Student: The target is a TfoX/Sxy family protein from Hyphomicrobiales, or possibly one domain of it, and the design is a 90-residue minibinder.

Target sequence: MIEDPRFTAIADLFVDDSRVSHGTMMASYGLKVGGKIFAMLVGGRLVVKLPKPRVDALVAAGLAERFDPGHGRPMKEWASLIGDEPDWAGLAREAIAFVGASPVGRGLG

Starting design: DEEEEEEEEELEEEYEKLEKEISKKMEELLEEKLKKGKKKSPEELIEEIFDELEDIFSDYFMYLYFINKDIFLSLWKKVREELKEKLKNQ

In silico complex, binder last:
Amino acid sequence: MIEDPRFTAIADLFVDDSRVSHGTMMASYGLKVGGKIFAMLVGGRLVVKLPKPRVDALVAAGLAERFDPGHGRPMKEWASLIGDEPDWAGLAREAIAFVGASPVGRGLG
Amino acid sequence: DEEEEEEEEELEEEYEKLEKEISKKMEELLEEKLKKGKKKSPEELIEEIFDELEDIFSDYFMYLYFINKDIFLSLWKKVREELKEKLKNQ
Repeated sequence: MIEDPRFTAIADLFVDDSRVSHGTMMASYGLKVGGKIFAMLVGGRLVVKLPKPRVDALVAAGLAERFDPGHGRPMKEWASLIGDEPDWAGLAREAIAFVGASPVGRGLG
Repeated sequence: DEEEEEEEEELEEEYEKLEKEISKKMEELLEEKLKKGKKKSPEELIEEIFDELEDIFSDYFMYLYFINKDIFLSLWKKVREELKEKLKNQ
């Protein structure tokens, strides 16, 4: 199921947060708030949703790459963290704050 | 299990509705850009439309990826081929 102890530690941060569900859907390692994914484990790396300027800053610092889910277009608000320097717990907390504050469908509606 | 079968049917129905919404929006964007004349290359139009679709549907794209990466990639490939076909006939 979850085979990475670093991601298990991230999931444990939110174990008592009733807004957060941890997904086993498709055997994927992901965390949701309000039905939206804010953190995933992909290829041994933490992938988090953050505002575009924050993702840009992490990429410029060499701490992340923009996440490409396989369609050849890196996502603007998704960062795949590089190495051991990025603070996984801190960035996951930033991600839940960002995603949890974004109402579903407001921009479209 | 009856609950699992109902959930799978509801997910498939939701996926089909999402697929139709993305295709409809793609066509709307294409129509808007073609009304301004064909001053841009097909490649430029494709990139603009995908960028706008990504902005509009970004949470849904990641939701599909999380549920089933192969379905996500297949949908994206289908949308890309449909757009290329429409531009080829222009």

Where is the site?

Tutor: It spans target strand residues including I37, M40, V42, K49 and W78, and loops including the stretch from F67 to K76. Every structure and binding effect we discuss is a computational prediction, with nothing measured. The starting design has no reliable placement on the target.

Student: What happens with F50L and I56L, both in the binder's second helix?

Tutor: This candidate ranks far higher and becomes the working design. It now settles into a pose, with L50 against the target's R73 and L56 making no lasting contact. Leucine suits helices and can lie along an arginine's hydrocarbon stem, but either mutation could be responsible.

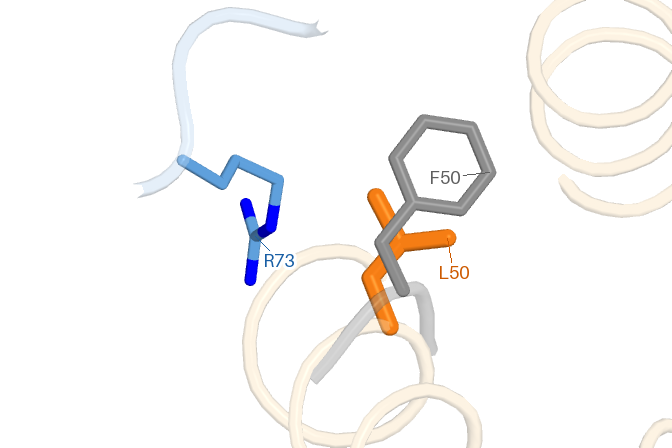
F50L beside target R73, with the old side chain gray, the new one orange and target residues blue. Here and below, any dashes link polar atoms that lie close in one sampled model; the discussion ignores those that don't recur across predictions.

Student: And L64P with L73Q?

Tutor: The predicted effect is strongly negative, and the pose becomes uncertain. Binder L73, in the third helix, rests against target G70 and H71, where glutamine would offer a less greasy surface. L64 has no regular target contact, but proline probably disrupts the second helix.

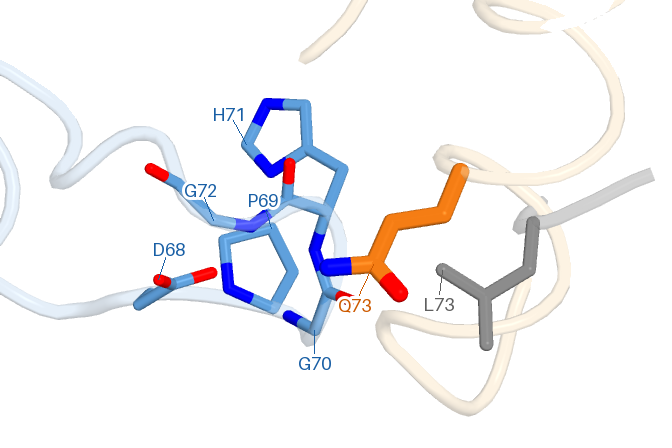
L73Q laid onto the earlier pose, near target P69, G70 and H71.

Student: What about L50I and D55N?

Tutor: The pair ranks far lower, with no dependable pose. Binder D55 forms a salt bridge with target K76, which neutral asparagine cannot keep. Isoleucine branches close to the backbone and may also fit target R73 less well than leucine.

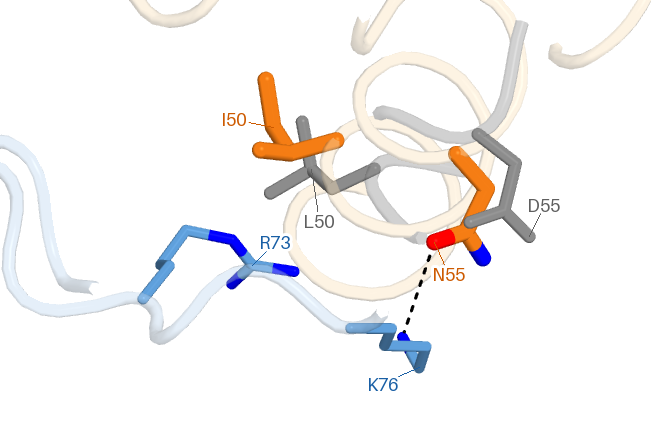
D55N and L50I with target R73 and K76.

Student: Suppose we combine E14D, S58Q, D59E and F66I.

Tutor: The calculation strongly disfavors that, and cannot place the binder reliably. In the working design, E14 is off the interface, S58 grazes the target, D59 pairs with target K36 and K49, and F66 covers target Y29, G30 and I37. Crowding or altered reach could matter, but the culprit is unresolved.

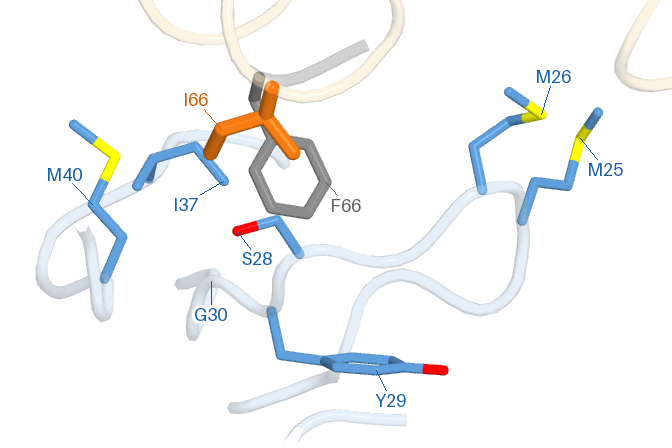
F66I near target Y29, G30 and I37.

Student: How does Y63F do alone?

Tutor: It ranks lower. Both rings, in the second helix, only brush target I37, so the contacts don't explain the loss of rank. The missing hydroxyl may suit a partly exposed position.

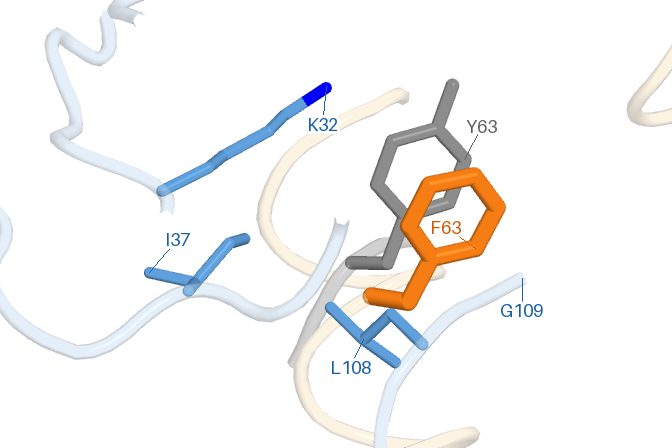
Y63F with target K32, I37 and L108.

Student: And F66M, a turn further along?

Tutor: Its predicted effect is positive, so it enters the working design. Phenylalanine lies against target Y29, G30 and I37, whereas methionine keeps I37 and reaches G23. A flexible chain may fit this patch more easily than a rigid ring.

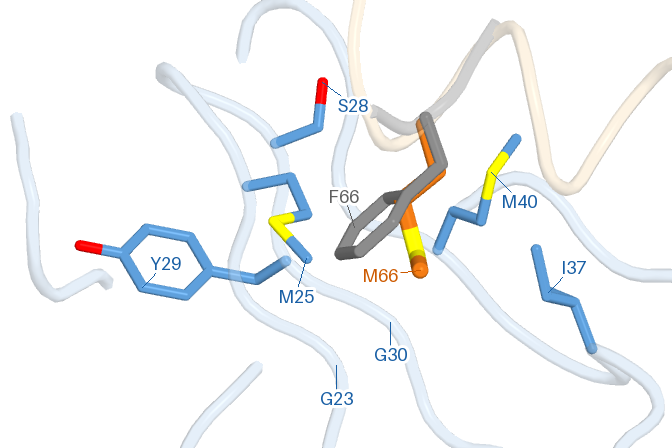
F66M among target G23, Y29, G30 and I37.

Student: What does F72L do in the third helix?

Tutor: It ranks far lower. The phenylalanine meets both P69 and H71 of the target, while leucine keeps only P69. Binder M62 also loses P69, although M66 gains target S28. A flat aromatic face probably suits proline and histidine rings better than a branched chain does.

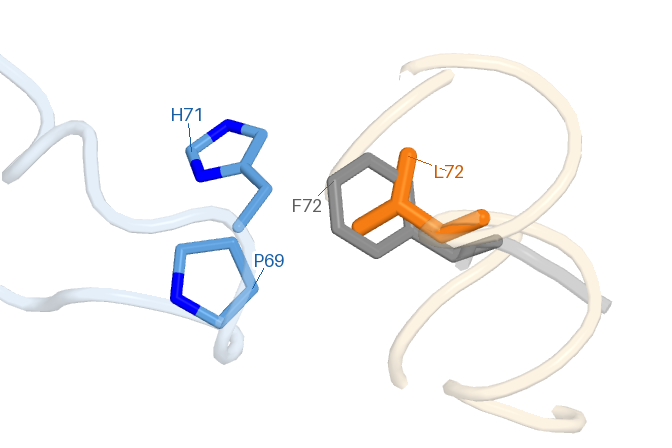
F72L beside target P69 and H71.

Student: How about E3K, M62I, Y65F and I67R together?

Tutor: The calculation favors them, and all four join the working design. Binder I62 keeps methionine's hydrophobic partners, target M40, F67, P69, M75 and W78. F65 trades target M40 for V42 while retaining F67 and P69, and M66 gains target G30. R67 still meets target M25, and K3 stays off the interface. A snugger nonpolar fit is plausible, though no single mutation can be credited.

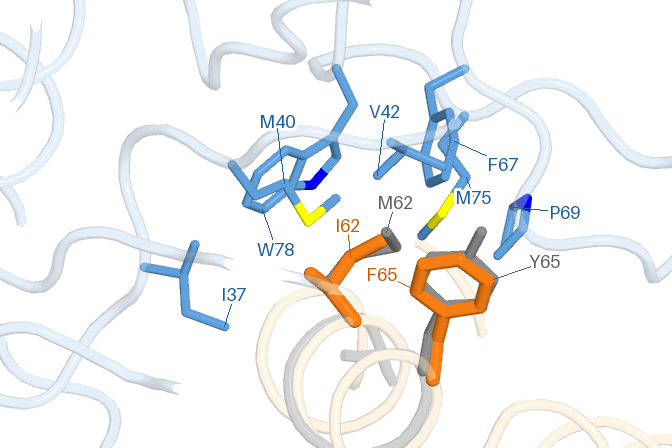
M62I and Y65F with target M40, V42, F67, P69, M75 and W78.

Student: What comes of E47D and F61L?

Tutor: The rank is essentially unchanged, so neither is kept here. Binder D47 preserves the salt bridge to target R73 and adds a backbone hydrogen bond to it, while L61 loses phenylalanine's faint touch on target M75. These changes may be minor, or may cancel.

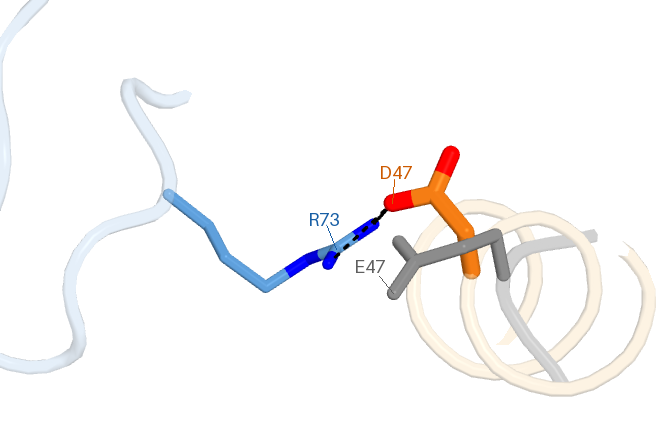
E47D beside target R73.

Student: What if we shorten a side chain with M66A?

Tutor: The predicted effect is neutral, and methionine stays. It contacts target G23, M25, G30 and I37, whereas alanine just skims S28 and I37. Those methionine contacts seem dispensable, so its earlier advantage may have come from removing the ring.

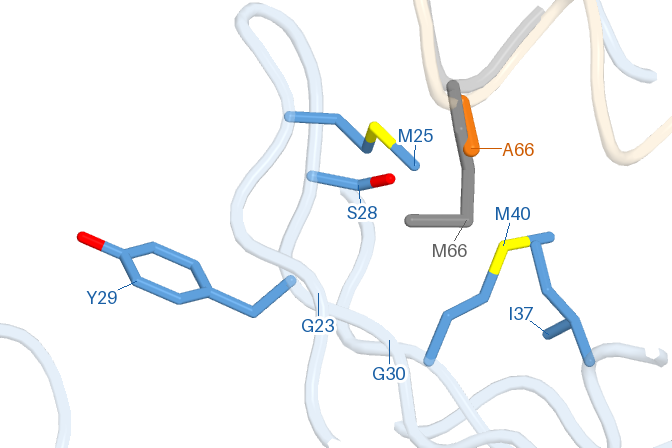
M66A near target G23, M25, S28, G30 and I37.

Student: And F72I?

Tutor: That is heavily disfavored by the calculation, and no trustworthy pose remains. Like leucine, isoleucine is hydrophobic but has no ring to lay against target P69 and H71. Greasiness alone appears insufficient here.

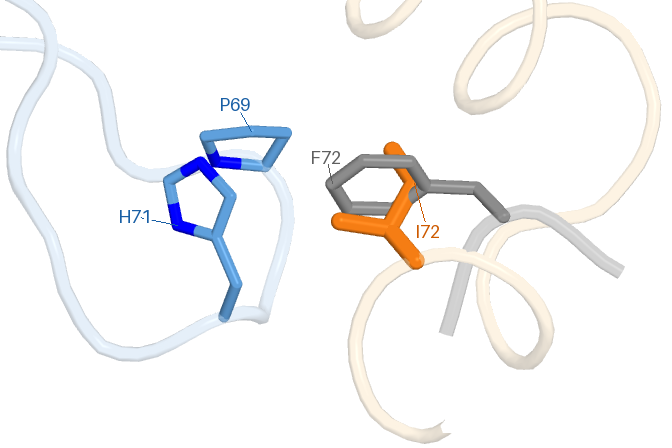
F72I with target P69 and H71.

Student: What about L50I, F61V, I62V and F65L?

Tutor: This candidate ranks much lower. The pose shifts, with binder V62 losing target P69 and M75, and L65 losing V42 and F67. I50 still grazes target R73, and V61 grazes P69 instead of M75. Binder F72 and M66 lose partners too. Shrinking several neighbors at once probably leaves the hydrophobic face underfilled.

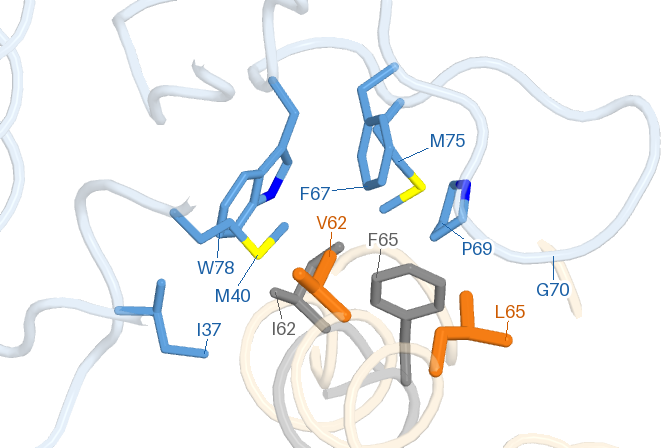
I62V and F65L with target M40, F67, P69, M75 and W78.

Student: How do L18Q, E54Q, R67Y and F72Y fare?

Tutor: They rank lower. Binder Q54 gives up a salt bridge with target R73 but gains hydrogen bonds to the backbone of R73 and P74. Y72 keeps the ring contacts and hydrogen-bonds to target H71, Y67 still meets target M25, and Q18 has no target partner. Elsewhere, binder D51 switches from target K76 to R73, and I62 loses P69. New hydrogen bonds evidently don't guarantee a better rank.

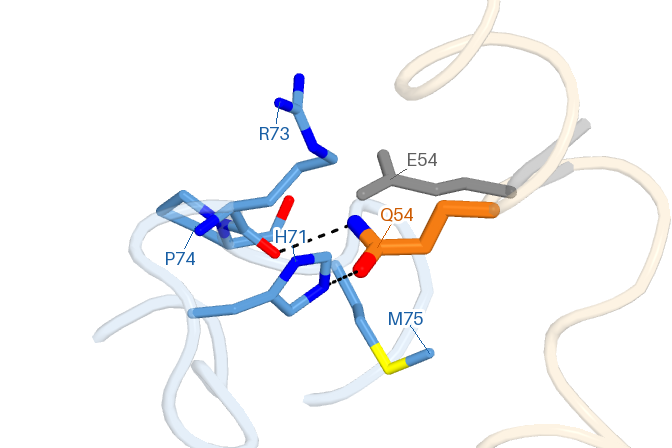
E54Q with target H71, R73, P74 and M75.

Student: And E47D paired with E54N?

Tutor: The predicted effect is positive, and both enter the working design. Binder N54 loses the salt bridge to target R73 but keeps the H71 hydrogen bond, bonds to R73's backbone and contacts M75. D47 again holds R73 by a salt bridge and a backbone hydrogen bond. Since E47D was neutral alongside F61L, the short amide may be what helps, but it is never tested alone.

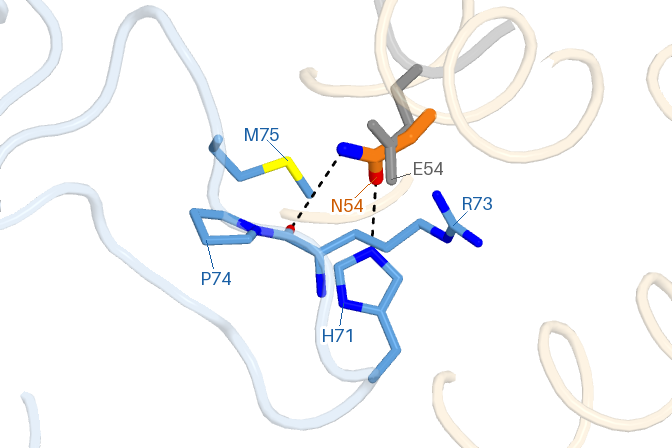
E54N with target H71, R73, P74 and M75.

Student: What happens with F65Y and F72D?

Tutor: The calculation disfavors them by a wide margin. Binder D72 leaves target P69 and H71, and Y65 loses F67 and P69 while gaining M40. The binder shifts, and N54 loses its hold on the target loop. Tyrosine served at 65 in earlier working designs, so replacing the ring at 72 with a charge is the likelier cause.

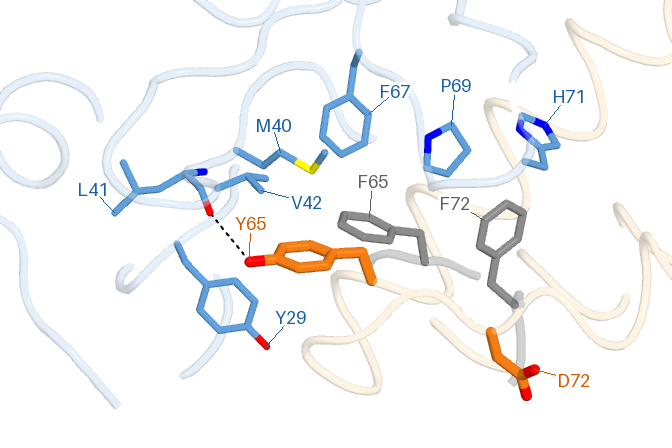
F65Y and F72D with target M40, V42, F67, P69 and H71.

Student: Does S58A change anything?

Tutor: It ranks about level, and serine stays. Alanine has a lighter contact with target M75, while binder D59 gains a hydrogen bond to target W78. The serine hydroxyl seems unnecessary in this setting.

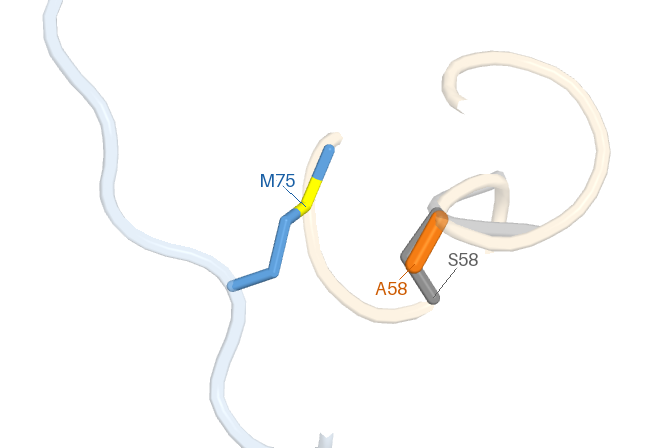
S58A beside target M75.

Student: What about I62V with E81K?

Tutor: The calculation shows no preference, so the working design stands. Binder V62 retains target M40, F67, M75 and W78, and position 81, in the third helix, is off the interface with either charge. A slightly smaller branched side chain seems adequate when its neighbors stay large.

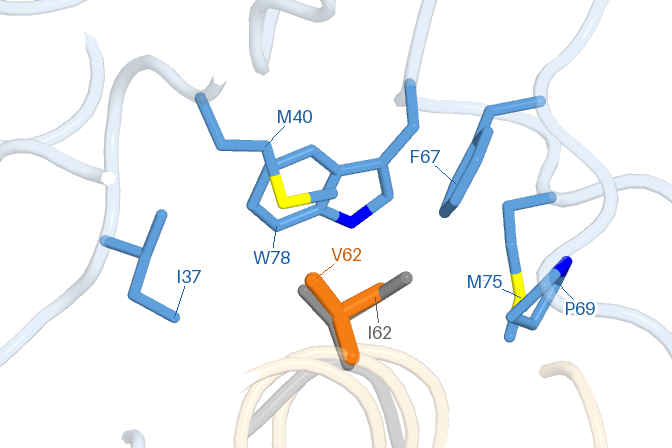
I62V among target M40, F67, M75 and W78.

Student: And L50M, D51E, I62Q and R67Y?

Tutor: The predicted effect is sharply negative, leaving the placement uncertain. Binder L50 and D51 both engage target R73, and R67 only brushes target M26. Putting polar glutamine into the hydrophobic patch around binder 62 is a plausible cause, though the other mutations may contribute.

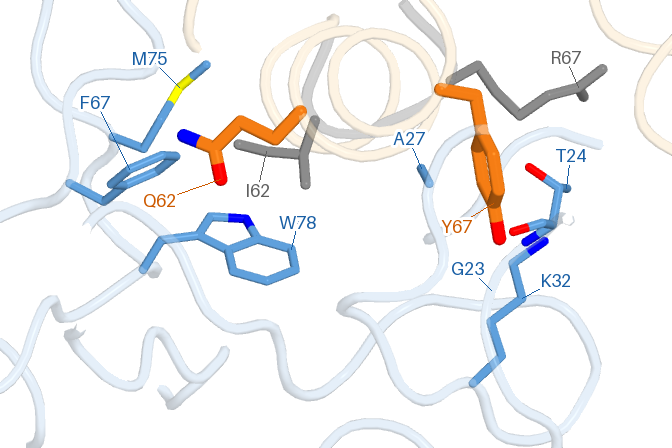
I62Q and R67Y laid onto the earlier pose, near target A27, F67, M75 and W78.

Student: How does E32M with I62V compare?

Tutor: It ranks about the same and is not kept. Binder position 32, in the first helix, has no lasting target contact either way. V62 again keeps isoleucine's partners, and binder D59 gains contacts with target K49 and W78, without a net benefit.

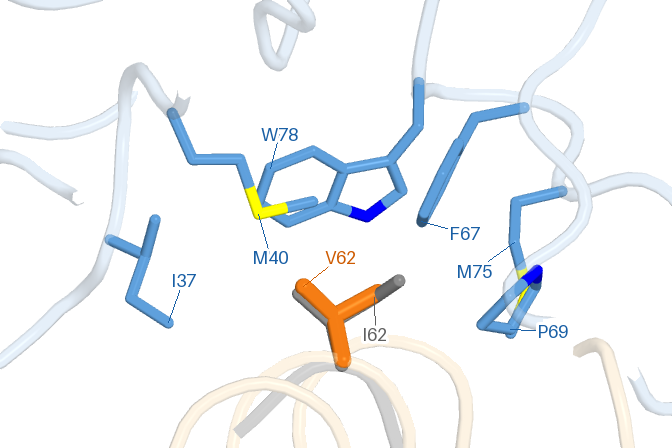
I62V with target M40, F67, M75 and W78.

Student: Which design is best overall?

Tutor: The working design reached with E47D and E54N. It ranks far above the start, and its predicted interface is confident.

Final design: DEKEEEEEEELEEEYEKLEKEISKKMEELLEEKLKKGKKKSPEELIDEILDELNDLFSDYFIYLFMRNKDIFLSLWKKVREELKEKLKNQ

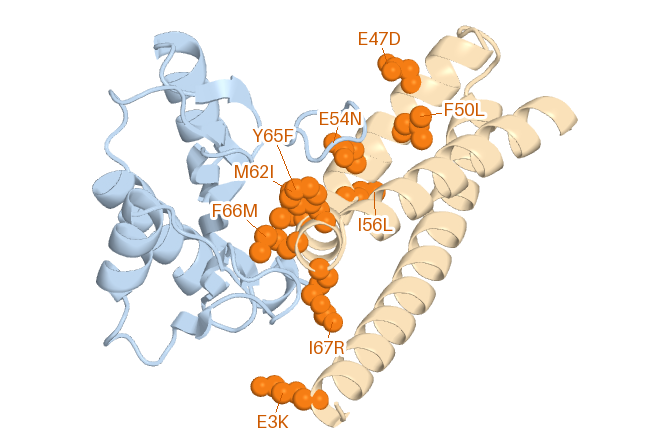
The final complex, with the target pale blue, the binder pale orange and side chains that differ from the start as orange spheres.

Student: So what does this target want from a binder?

Tutor: The predictions favor a second helix with a hydrophobic stretch and an acidic one. Isoleucine or valine at binder 62 meets target M40, F67, M75 and W78, beside an aromatic ring at 65. Tyrosine is preferred to phenylalanine at 63, and methionine to phenylalanine at 66, where alanine also serves.

On the acidic stretch, binder D47 and D51 pair with target R73, D55 with K76, and D59 with K49. L50 lies along target R73, and N54 hydrogen-bonds to that loop. Support for these choices comes from contacts and combined mutations, so it is less direct.

In the third helix, binder F72, L73 and W76 cover the target loop from P69 to R73, and the clearest preference is for the ring at 72. The predictions argue against aliphatic replacements there and, more tentatively, against a charge at 72, a polar residue at 62, proline within the second helix, neutralizing D55, or shrinking several hydrophobic neighbors together.